User: An isoleucine on one helix of this target lies where two light-chain loops of an antibody Fv meet. The target is a plasmid stabilization system protein from Gammaproteobacteria.

Target sequence: MNYEFHPAAEAEFLESVGFYDSRVRGLGAAFIAEFERTIELIAQSPGQRPLECAPDIRRAPMHRFPFSLLYRERRAVIQILAVAHDRRRPQYWLGRV

Starting Fv: VH: EVQLVESGGGLVQPGGSLKLSCAASGFTFSDYVINWVRQAPGKGLEWVARIRVKSKNYDTYYADSVKDRFTISRDDSKNTAYLQMNNLKTEDTAVYYCARAEEGLRFYFDYWGQGTLVTVSS VL: QTVVTQEPSLTVSPGGTVTLTCGSSTGAVTFGNRVNWVQQKPGQAPRGLIGSTILQLSGTPARFSGSLLGGKAALTLSGVQPEDEAEYYCLLKHGNGAVFGGGTKLTVL

The two are predicted to dock like this:
């Protein structure tokens, strides 16, 4: 399974991991585990989910956390554009395209 | 208490063989990836081998320096991992540590054993 | 063939702050490298401090923090104690294997 972060999405991801781990030891690890599980689901069928933004941006929820991954597939690589809390403004990540 | 205890080290001549054991206790051994790491006298750490859990088909991976000479294995019913070392060379002289990692989190080295010394000398 | 580079040695005064870095010959260090930081005191077995770039492992003092900084992994010690004198290794995931850095000897004086 090949994926890569946009740099801003990597920063969001690590900030979220640190936040959860500071609340309860081990919760940051659970966030990472759910992220990896979500990536695996995306990799099985990268084009299956509905478009969030044309032409190729899709959204996958992280079921155990109030977050979603915003992603697109380019040349068999999943690019993570955002690790977005569900309460963030829609499409705040558009400048990363 | 999480424990990993290595054994089976000793003095062996070049071309010889040894089998190392890593006995685990204090955790659910079958849930964890096991790594072997070595440290030559006065030198740094070198990753040697990894074995995944049953749900990942016990897949194994090796450093290029030991590939085709070393075989990592595990017996979940005995809570033990093994490193079979064949065709040993003087550059294989090191303290050999086992370390555990959780599969989904990729913690390669959270708990370590105390190590077992392997000396390859004529 | 990936080479992982760490400062060979660093010195810090007790109570001070020091940052150890870990760079890769293949490019910027990312979360995909699942960086671990390992402490080894003289005559002792290694001990894991930080996993997956940022996660403090069991028993890791709060003064140790992991991060990514300027294309490298970083281990920052804030309020350094004399017992922190040790050698520190980073470990990067590379393919299905792993590569250790050469280690940083931290002297506290």
């Amino acid at each position: 399974m090949n994926y890569e972060f946009h740099p801003a999405a990597e920063a969001e991801f690590l900030e979220s991991v640190g936040f959860y781990d500071s609340r309860v030891r081990g919760l940051g690890a659970a966030f990472i585990a759910e992220f990896e599980r979500t990536i695996e689901l995306i990799a099985q069928s990268p084009g299956q989910r509905p478009l969030e933004c044309a032409p190729d941006i899709r959204r996958a929820p992280m079921h155990r956390f109030p977050f979603s991954l915003l992603y697109r597939e380019r040349r068999a690589v999943i690019q993570i554009l955002a690790v977005a809390h569900d309460r963030r403004r829609p499409q705040y990540w558009l400048g990363r395209v | 208490e999480v424990q990993l205890v290595e054994s089976g080290g000793g003095l062996v001549q070049p071309g010889g063989s040894l089998k190392l054991s890593c006995a685990a206790s204090g955790f659910t051994f079958s849930d964890y990836v096991i790594n072997w790491v070595r440290q030559a006298p006065g030198k740094g750490l070198e990753w040697v081998a990894r074995i995944r859990v049953k749900s990942k088909n016990y897949d194994t991976y090796y450093a290029d320096s030991v590939k085709d000479r070393f075989t990592i294995s595990r017996d979940d019913s005995k809570n033990t991992a093994y490193l079979q070392m064949n065709n040993l060379k003087t550059e294989d002289t090191a303290v050999y540590y086992c370390a555990r990692a959780e599969e989904g989190l990729r913690f390669y080295f959270d708990y370590w054993g105390q190590g077992t010394l392997v000396t390859v000398s004529s | 063939q990936t080479v992982v580079t760490q400062e060979p040695s660093l010195t810090v005064s007790p109570g001070g702050t020091v940052t150890l870095t870990c760079g890769s010959s293949t490019g910027a260090v990312t979360f995909g490298n699942r960086v671990n930081w390992v402490q080894q005191k003289p005559g002792q077995a290694p001990r894991g401090l930080i996993g997956s770039t940022i996660l403090q492992l069991s028993g890791t003092p709060a003064r140790f923090s992991g991060s990514l900084l300027g294309g490298k992994a970083a281990l920052t010690l804030s309020g350094v104690q004399p017992e922190d004198e040790a050698e520190y290794y980073c470990l990067l995931k590379h393919g299905n294997g792993a590569v250790f850095g050469g280690g940083t000897k931290l002297t506290v004086l």

How do they fit together?

Reply: All structures and binding changes here are computed predictions rather than observations. Numbering runs sequentially along each chain. That isoleucine is target Ile32, and light Phe31 and Leu55 both rest against it. Light Ile54 and framework Leu68 cover target Leu14, while light Arg34 forms a salt bridge with target Glu36 and a hydrogen bond to target Tyr3.

User: What does light F31Y do in CDR-L1?

Reply: Light Phe31 nestles among target Phe5, Glu10, Phe13 and Ile32, and its backbone hydrogen-bonds to Glu10. The mutation is predicted to destabilize the complex greatly. No reliable pose emerges, perhaps because this mostly nonpolar pocket cannot accommodate a hydroxyl.

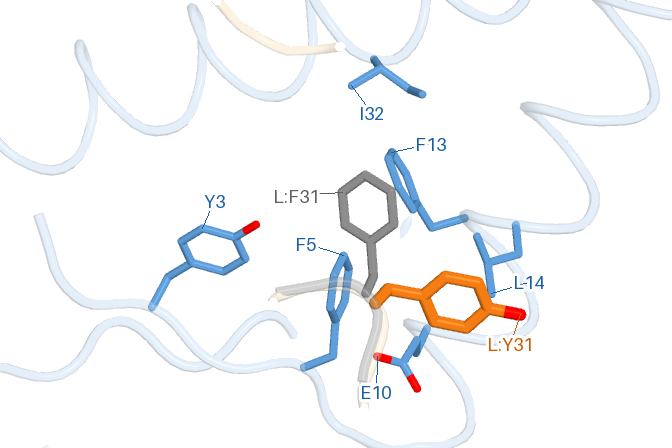
Light F31Y overlaid on the earlier pose near target Phe5, Phe13 and Ile32, with the old side chain gray, the new orange and target residues blue. In every panel, a dashed line is a polar contact in that particular model; some don't hold up in repeat predictions, and the text doesn't count them.

User: And light L55W, in CDR-L2?

Reply: Light Leu55 lies against target Asp21, Gly28, Ala29 and Ile32. Tryptophan is predicted to destabilize the complex severely. Its placement is uncertain, but the indole may be too large for the hollow over the glycine and alanine.

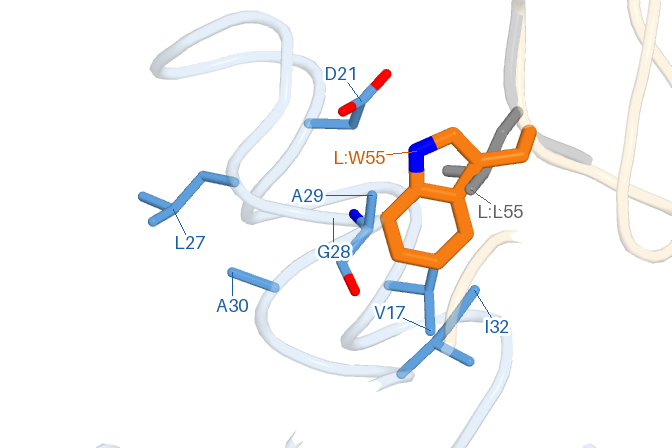
Light L55W laid onto the earlier pose beside target Asp21, Gly28, Ala29 and Ile32.

User: What about its neighbor, light Q56F?

Reply: Light Gln56 only grazes Arg25, in a target loop. A large destabilization is predicted. The mutant has no dependable pose, though a flexible polar side chain plausibly suits that charged edge better than a ring.

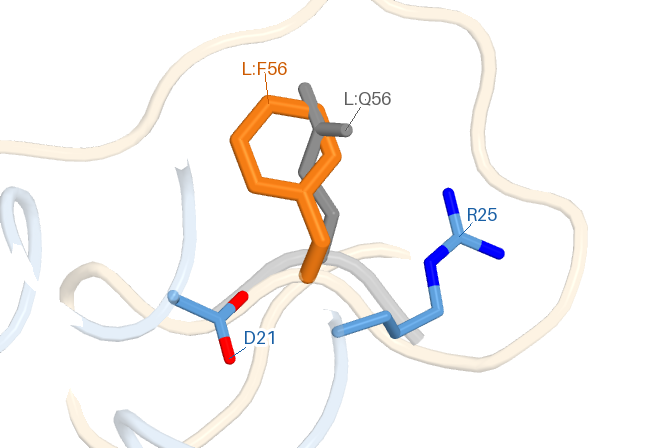
Light Q56F superimposed on the earlier pose near target Asp21 and Arg25.

User: How does heavy L105Y fare in CDR-H3?

Reply: Heavy Leu105 brushes target Ile32 and Glu36. Tyrosine is predicted to destabilize the complex strongly. The resulting arrangement is unclear, but a longer, rigid side chain might crowd the helix.

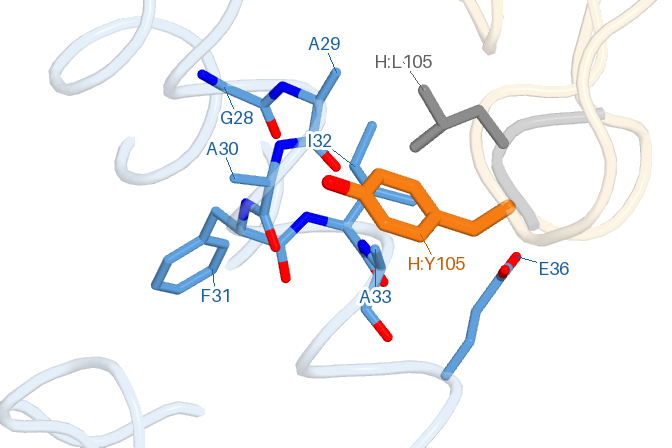
Heavy L105Y placed on the earlier pose beside target Ile32, Ala33 and Glu36.

User: And heavy G104L, next door?

Reply: Heavy Gly104 scarcely reaches target Glu36. Leucine is predicted to stabilize the complex, so this mutant becomes the current lead. The new side chain lightly touches target Ala33, Glu36, Arg37 and Glu40. It may help by covering more of the helix, or by restraining a loop that glycine leaves flexible.

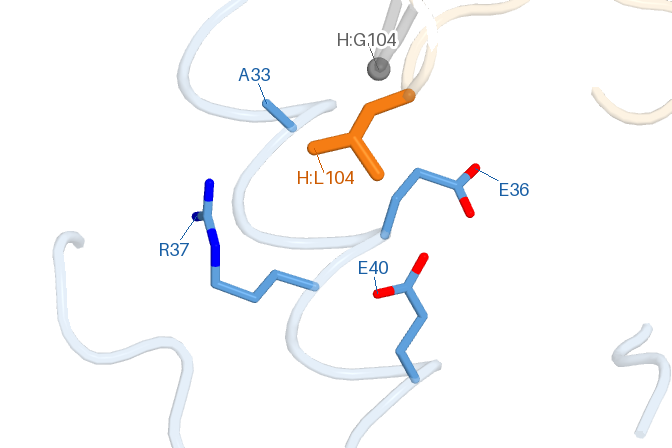
Heavy G104L with target Ala33, Glu36, Arg37 and Glu40.

User: What does light Q56W do on that background?

Reply: In the current lead, light Gln56 rests against target Arg25 and hydrogen-bonds to it. The mutation is predicted to destabilize the complex sharply. As with phenylalanine, no trustworthy pose results, suggesting that an aromatic ring substitutes poorly for the amide.

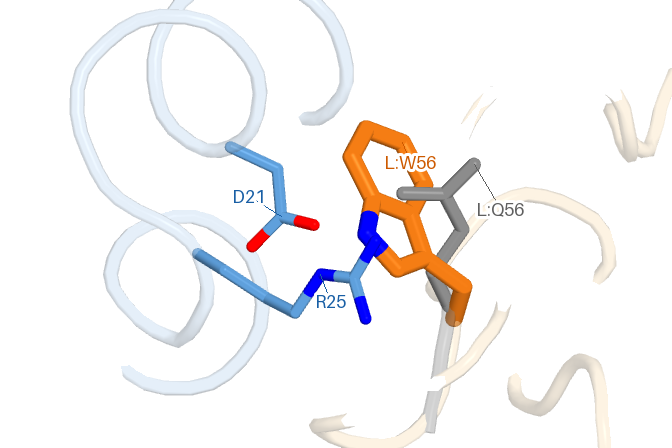
Light Q56W overlaid on the earlier pose near target Asp21 and Arg25.

User: How about light I54Y?

Reply: Light Ile54, in CDR-L2, covers Leu14 and Val17 on a target helix. Tyrosine is predicted to be strongly destabilizing. It retains only Val17, while light Leu68 leaves target Leu14 and light Gln56 loses its hydrogen bond to target Arg25. Heavy Arg52 and Lys56 gain salt bridges to target Glu40, and heavy Leu104 settles against target Arg37. The ring seems to tilt the Fv at the light chain's expense.

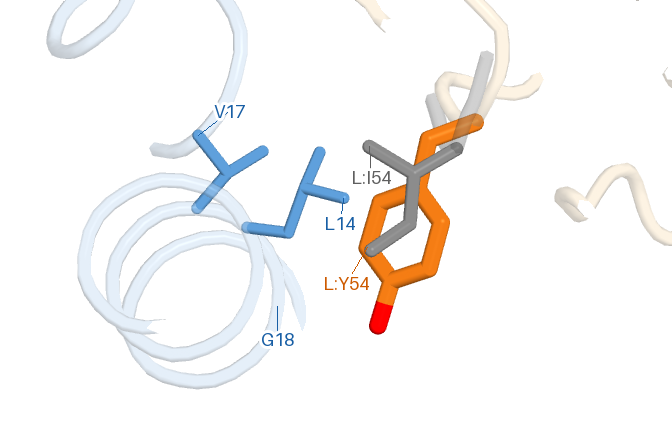
Light I54Y with target Leu14, Val17 and Gly18.

User: What happens with heavy K54R, in CDR-H2?

Reply: Heavy Lys54 has no lasting contact with the target. Predicted stability is essentially unchanged, and the current lead keeps lysine. Arginine finds no steady partner either, which probably explains the indifference.

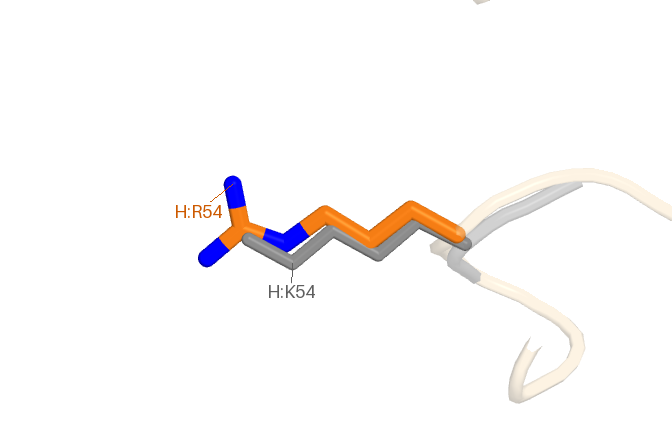
Heavy K54R, with the old binder laid onto the new pose and no target residue close enough to draw.

User: And heavy K56G, in the same loop?

Reply: Heavy Lys56 just reaches target Glu40. Glycine is predicted to leave the complex about as stable, and is not carried forward. The glancing contact disappears, so it presumably contributes little.

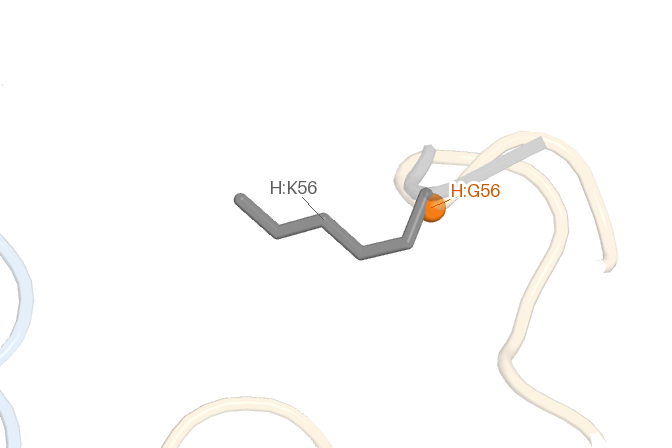
Heavy K56G, with the old binder overlaid on the new pose and no target residue within drawing range.

User: What about light I54L?

Reply: The isoleucine sits on target Leu14 and Val17. This swap is predicted to be roughly neutral, so isoleucine stays. Leucine keeps both contacts, suggesting that either branching pattern fits at this size.

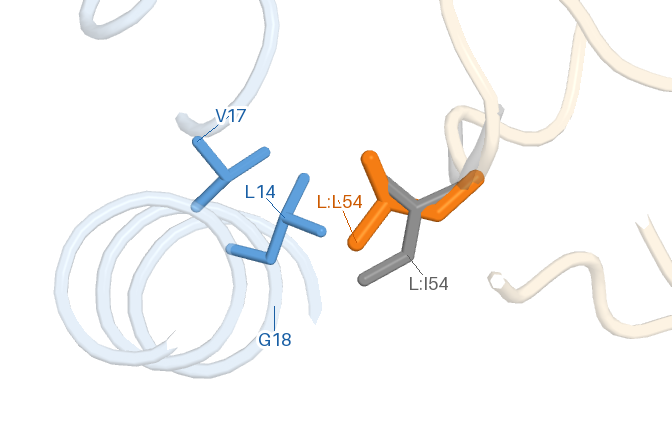
Light I54L beside target Leu14, Val17 and Gly18.

User: How does heavy L105E compare?

Reply: In the current lead, heavy Leu105 leans on target Ile32. Glutamate is predicted to destabilize the complex greatly. It merely skims target Ala33, and light Gln56 loses its hydrogen bond to target Arg25. The likely cost is trading nonpolar packing for a charge without a partner.

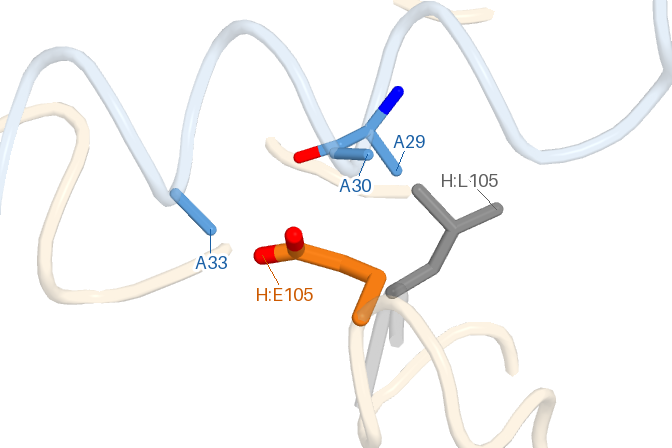
Heavy L105E near target Ala29, Ala30 and Ala33, with the old binder laid onto the new pose.

User: What does light G32Q do in CDR-L1?

Reply: Light Gly32 makes no consistent target contact. Glutamine is predicted to stabilize the complex, and joins heavy G104L in the current lead. It lies against target Tyr3 and hydrogen-bonds to that residue's backbone. The amide probably helps by reaching an available backbone group on the strand.

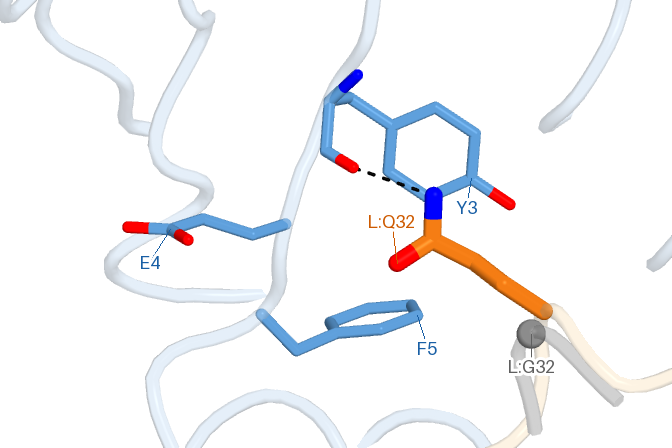
Light G32Q with target Tyr3, Glu4 and Phe5.

User: And light Q32Y from there?

Reply: This replaces the glutamine holding target Tyr3. The mutation is predicted to destabilize the complex, so glutamine remains. Tyrosine contacts target Asn2 and Tyr3 and hydrogen-bonds to Asn2, while heavy Lys56 gains a salt bridge to target Glu40. These gains apparently cannot repay the lost backbone bond.

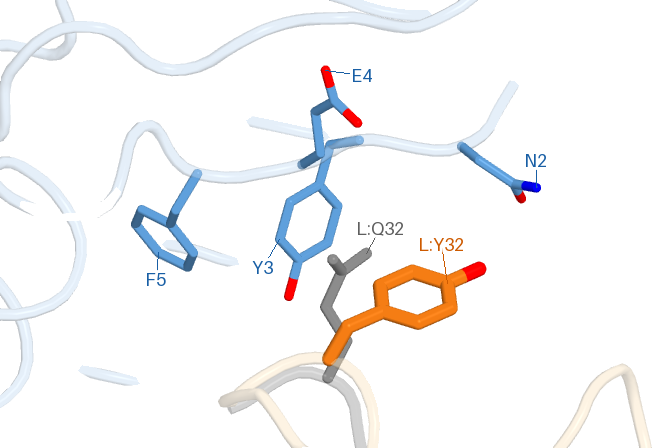
Light Q32Y with target Asn2, Tyr3, Glu4 and Phe5.

User: What happens with light I54E?

Reply: Light Ile54 shields target Leu14 and Val17. The prediction is a severely destabilized complex. No credible pose is available, but burying a carboxylate against those hydrocarbon side chains would likely be costly.

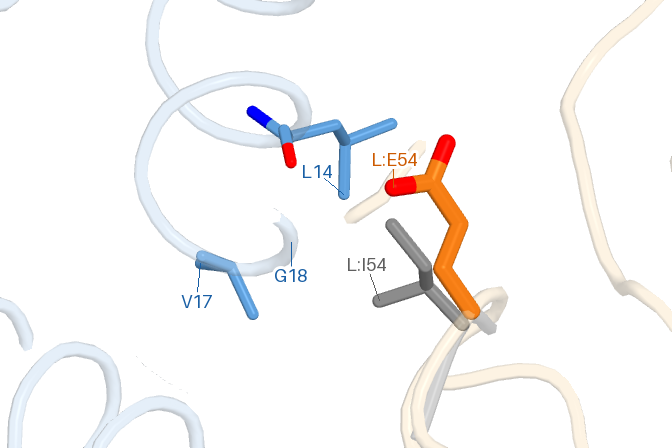
Light I54E superimposed on the earlier pose near target Leu14, Val17 and Gly18.

User: And with light L55H?

Reply: Light Leu55 now touches target Val17 as well as Asp21, Gly28, Ala29 and Ile32. Histidine is predicted to destabilize the complex greatly. Its contacts cannot be assigned reliably. Taken with tryptophan, it suggests that this hollow prefers an aliphatic shape to a flat ring.

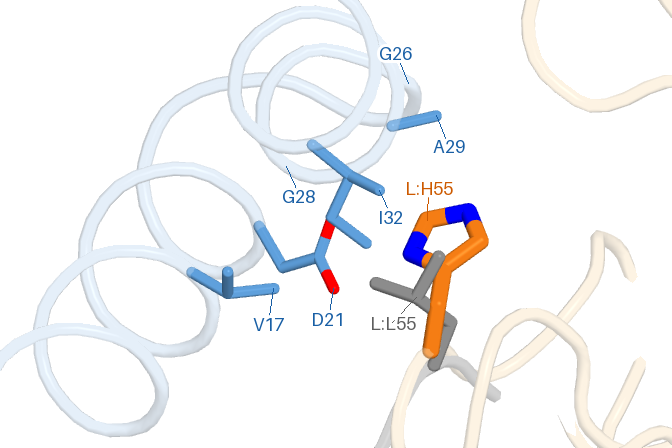
Light L55H among target Val17, Asp21, Gly28, Ala29 and Ile32.

User: How about light V35A?

Reply: Light Val35, in CDR-L1, has no persistent contact with the target. Alanine is predicted to stabilize the complex and enters the current lead. It makes no steady contact either, and heavy Leu104 loses its packing against target Ala33. The contacts do not explain this gain.

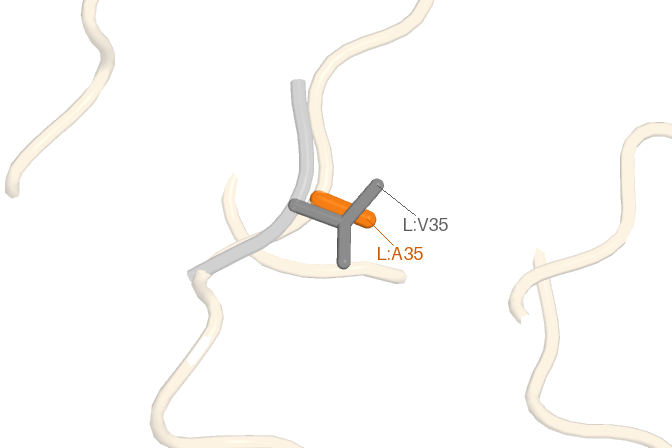
Light V35A, with no target residue near enough to draw.

User: What does light Q32Y do with that alanine present?

Reply: Light Gln32 still rests on target Tyr3 and bonds to its backbone. Here tyrosine is predicted to destabilize the complex greatly. It hardly reaches Tyr3, and light Thr53 comes off target Leu14. Heavy Lys56 gains a salt bridge to target Glu40, heavy Leu104 meets target Ala33, and light Arg34 gains a hydrogen bond to target Tyr3. Again, the glutamine's hold seems to matter more than contacts added elsewhere.

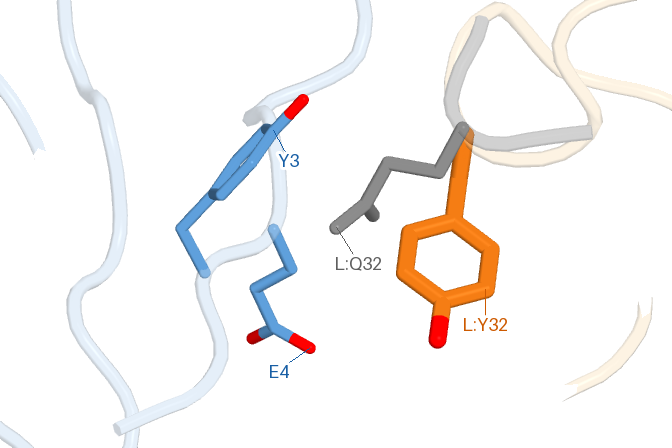
Light Q32Y beside target Tyr3 and Glu4.

User: Which design ranks highest overall?

Reply: The mutant combining heavy G104L, light G32Q and light V35A, which is predicted to form a far more stable complex than the starting Fv and has a confidently modelled interface.

Its sequence: VH: EVQLVESGGGLVQPGGSLKLSCAASGFTFSDYVINWVRQAPGKGLEWVARIRVKSKNYDTYYADSVKDRFTISRDDSKNTAYLQMNNLKTEDTAVYYCARAEELLRFYFDYWGQGTLVTVSS VL: QTVVTQEPSLTVSPGGTVTLTCGSSTGAVTFQNRANWVQQKPGQAPRGLIGSTILQLSGTPARFSGSLLGGKAALTLSGVQPEDEAEYYCLLKHGNGAVFGGGTKLTVL

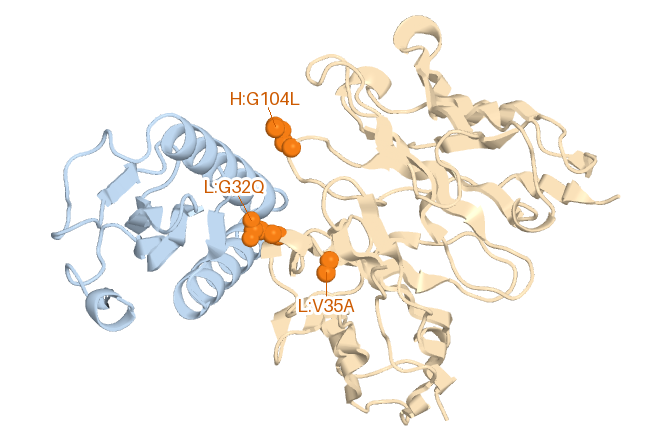
The whole final complex, with the target pale blue, the binder pale orange and side chains that differ from the start as orange spheres.

User: So what does this target want from a binder?

Reply: The predictions favor a closely fitted nonpolar core on the light chain: phenylalanine at 31 against target Phe5, Phe13 and Ile32, isoleucine or leucine at 54 over target Leu14 and Val17, and leucine at 55 over target Gly28 and Ala29. Around it, they favor glutamine at light 32 for the backbone of target Tyr3, and glutamine at light 56, although its contact with target Arg25 is not a firm part of the final interface. Light Arg34 pairs with target Glu36, and light Thr53 and Leu68 cover target Leu14, but no mutant tests those positions.

Leucines at heavy 104 and 105 and alanine at light 35 are also favored, while the mutations at heavy 54 and 56 make little difference. The predictions argue against glutamate at light 54 or heavy 105, tyrosine at light 31, and aromatic rings at light 32, 54, 55 and 56 or heavy 105.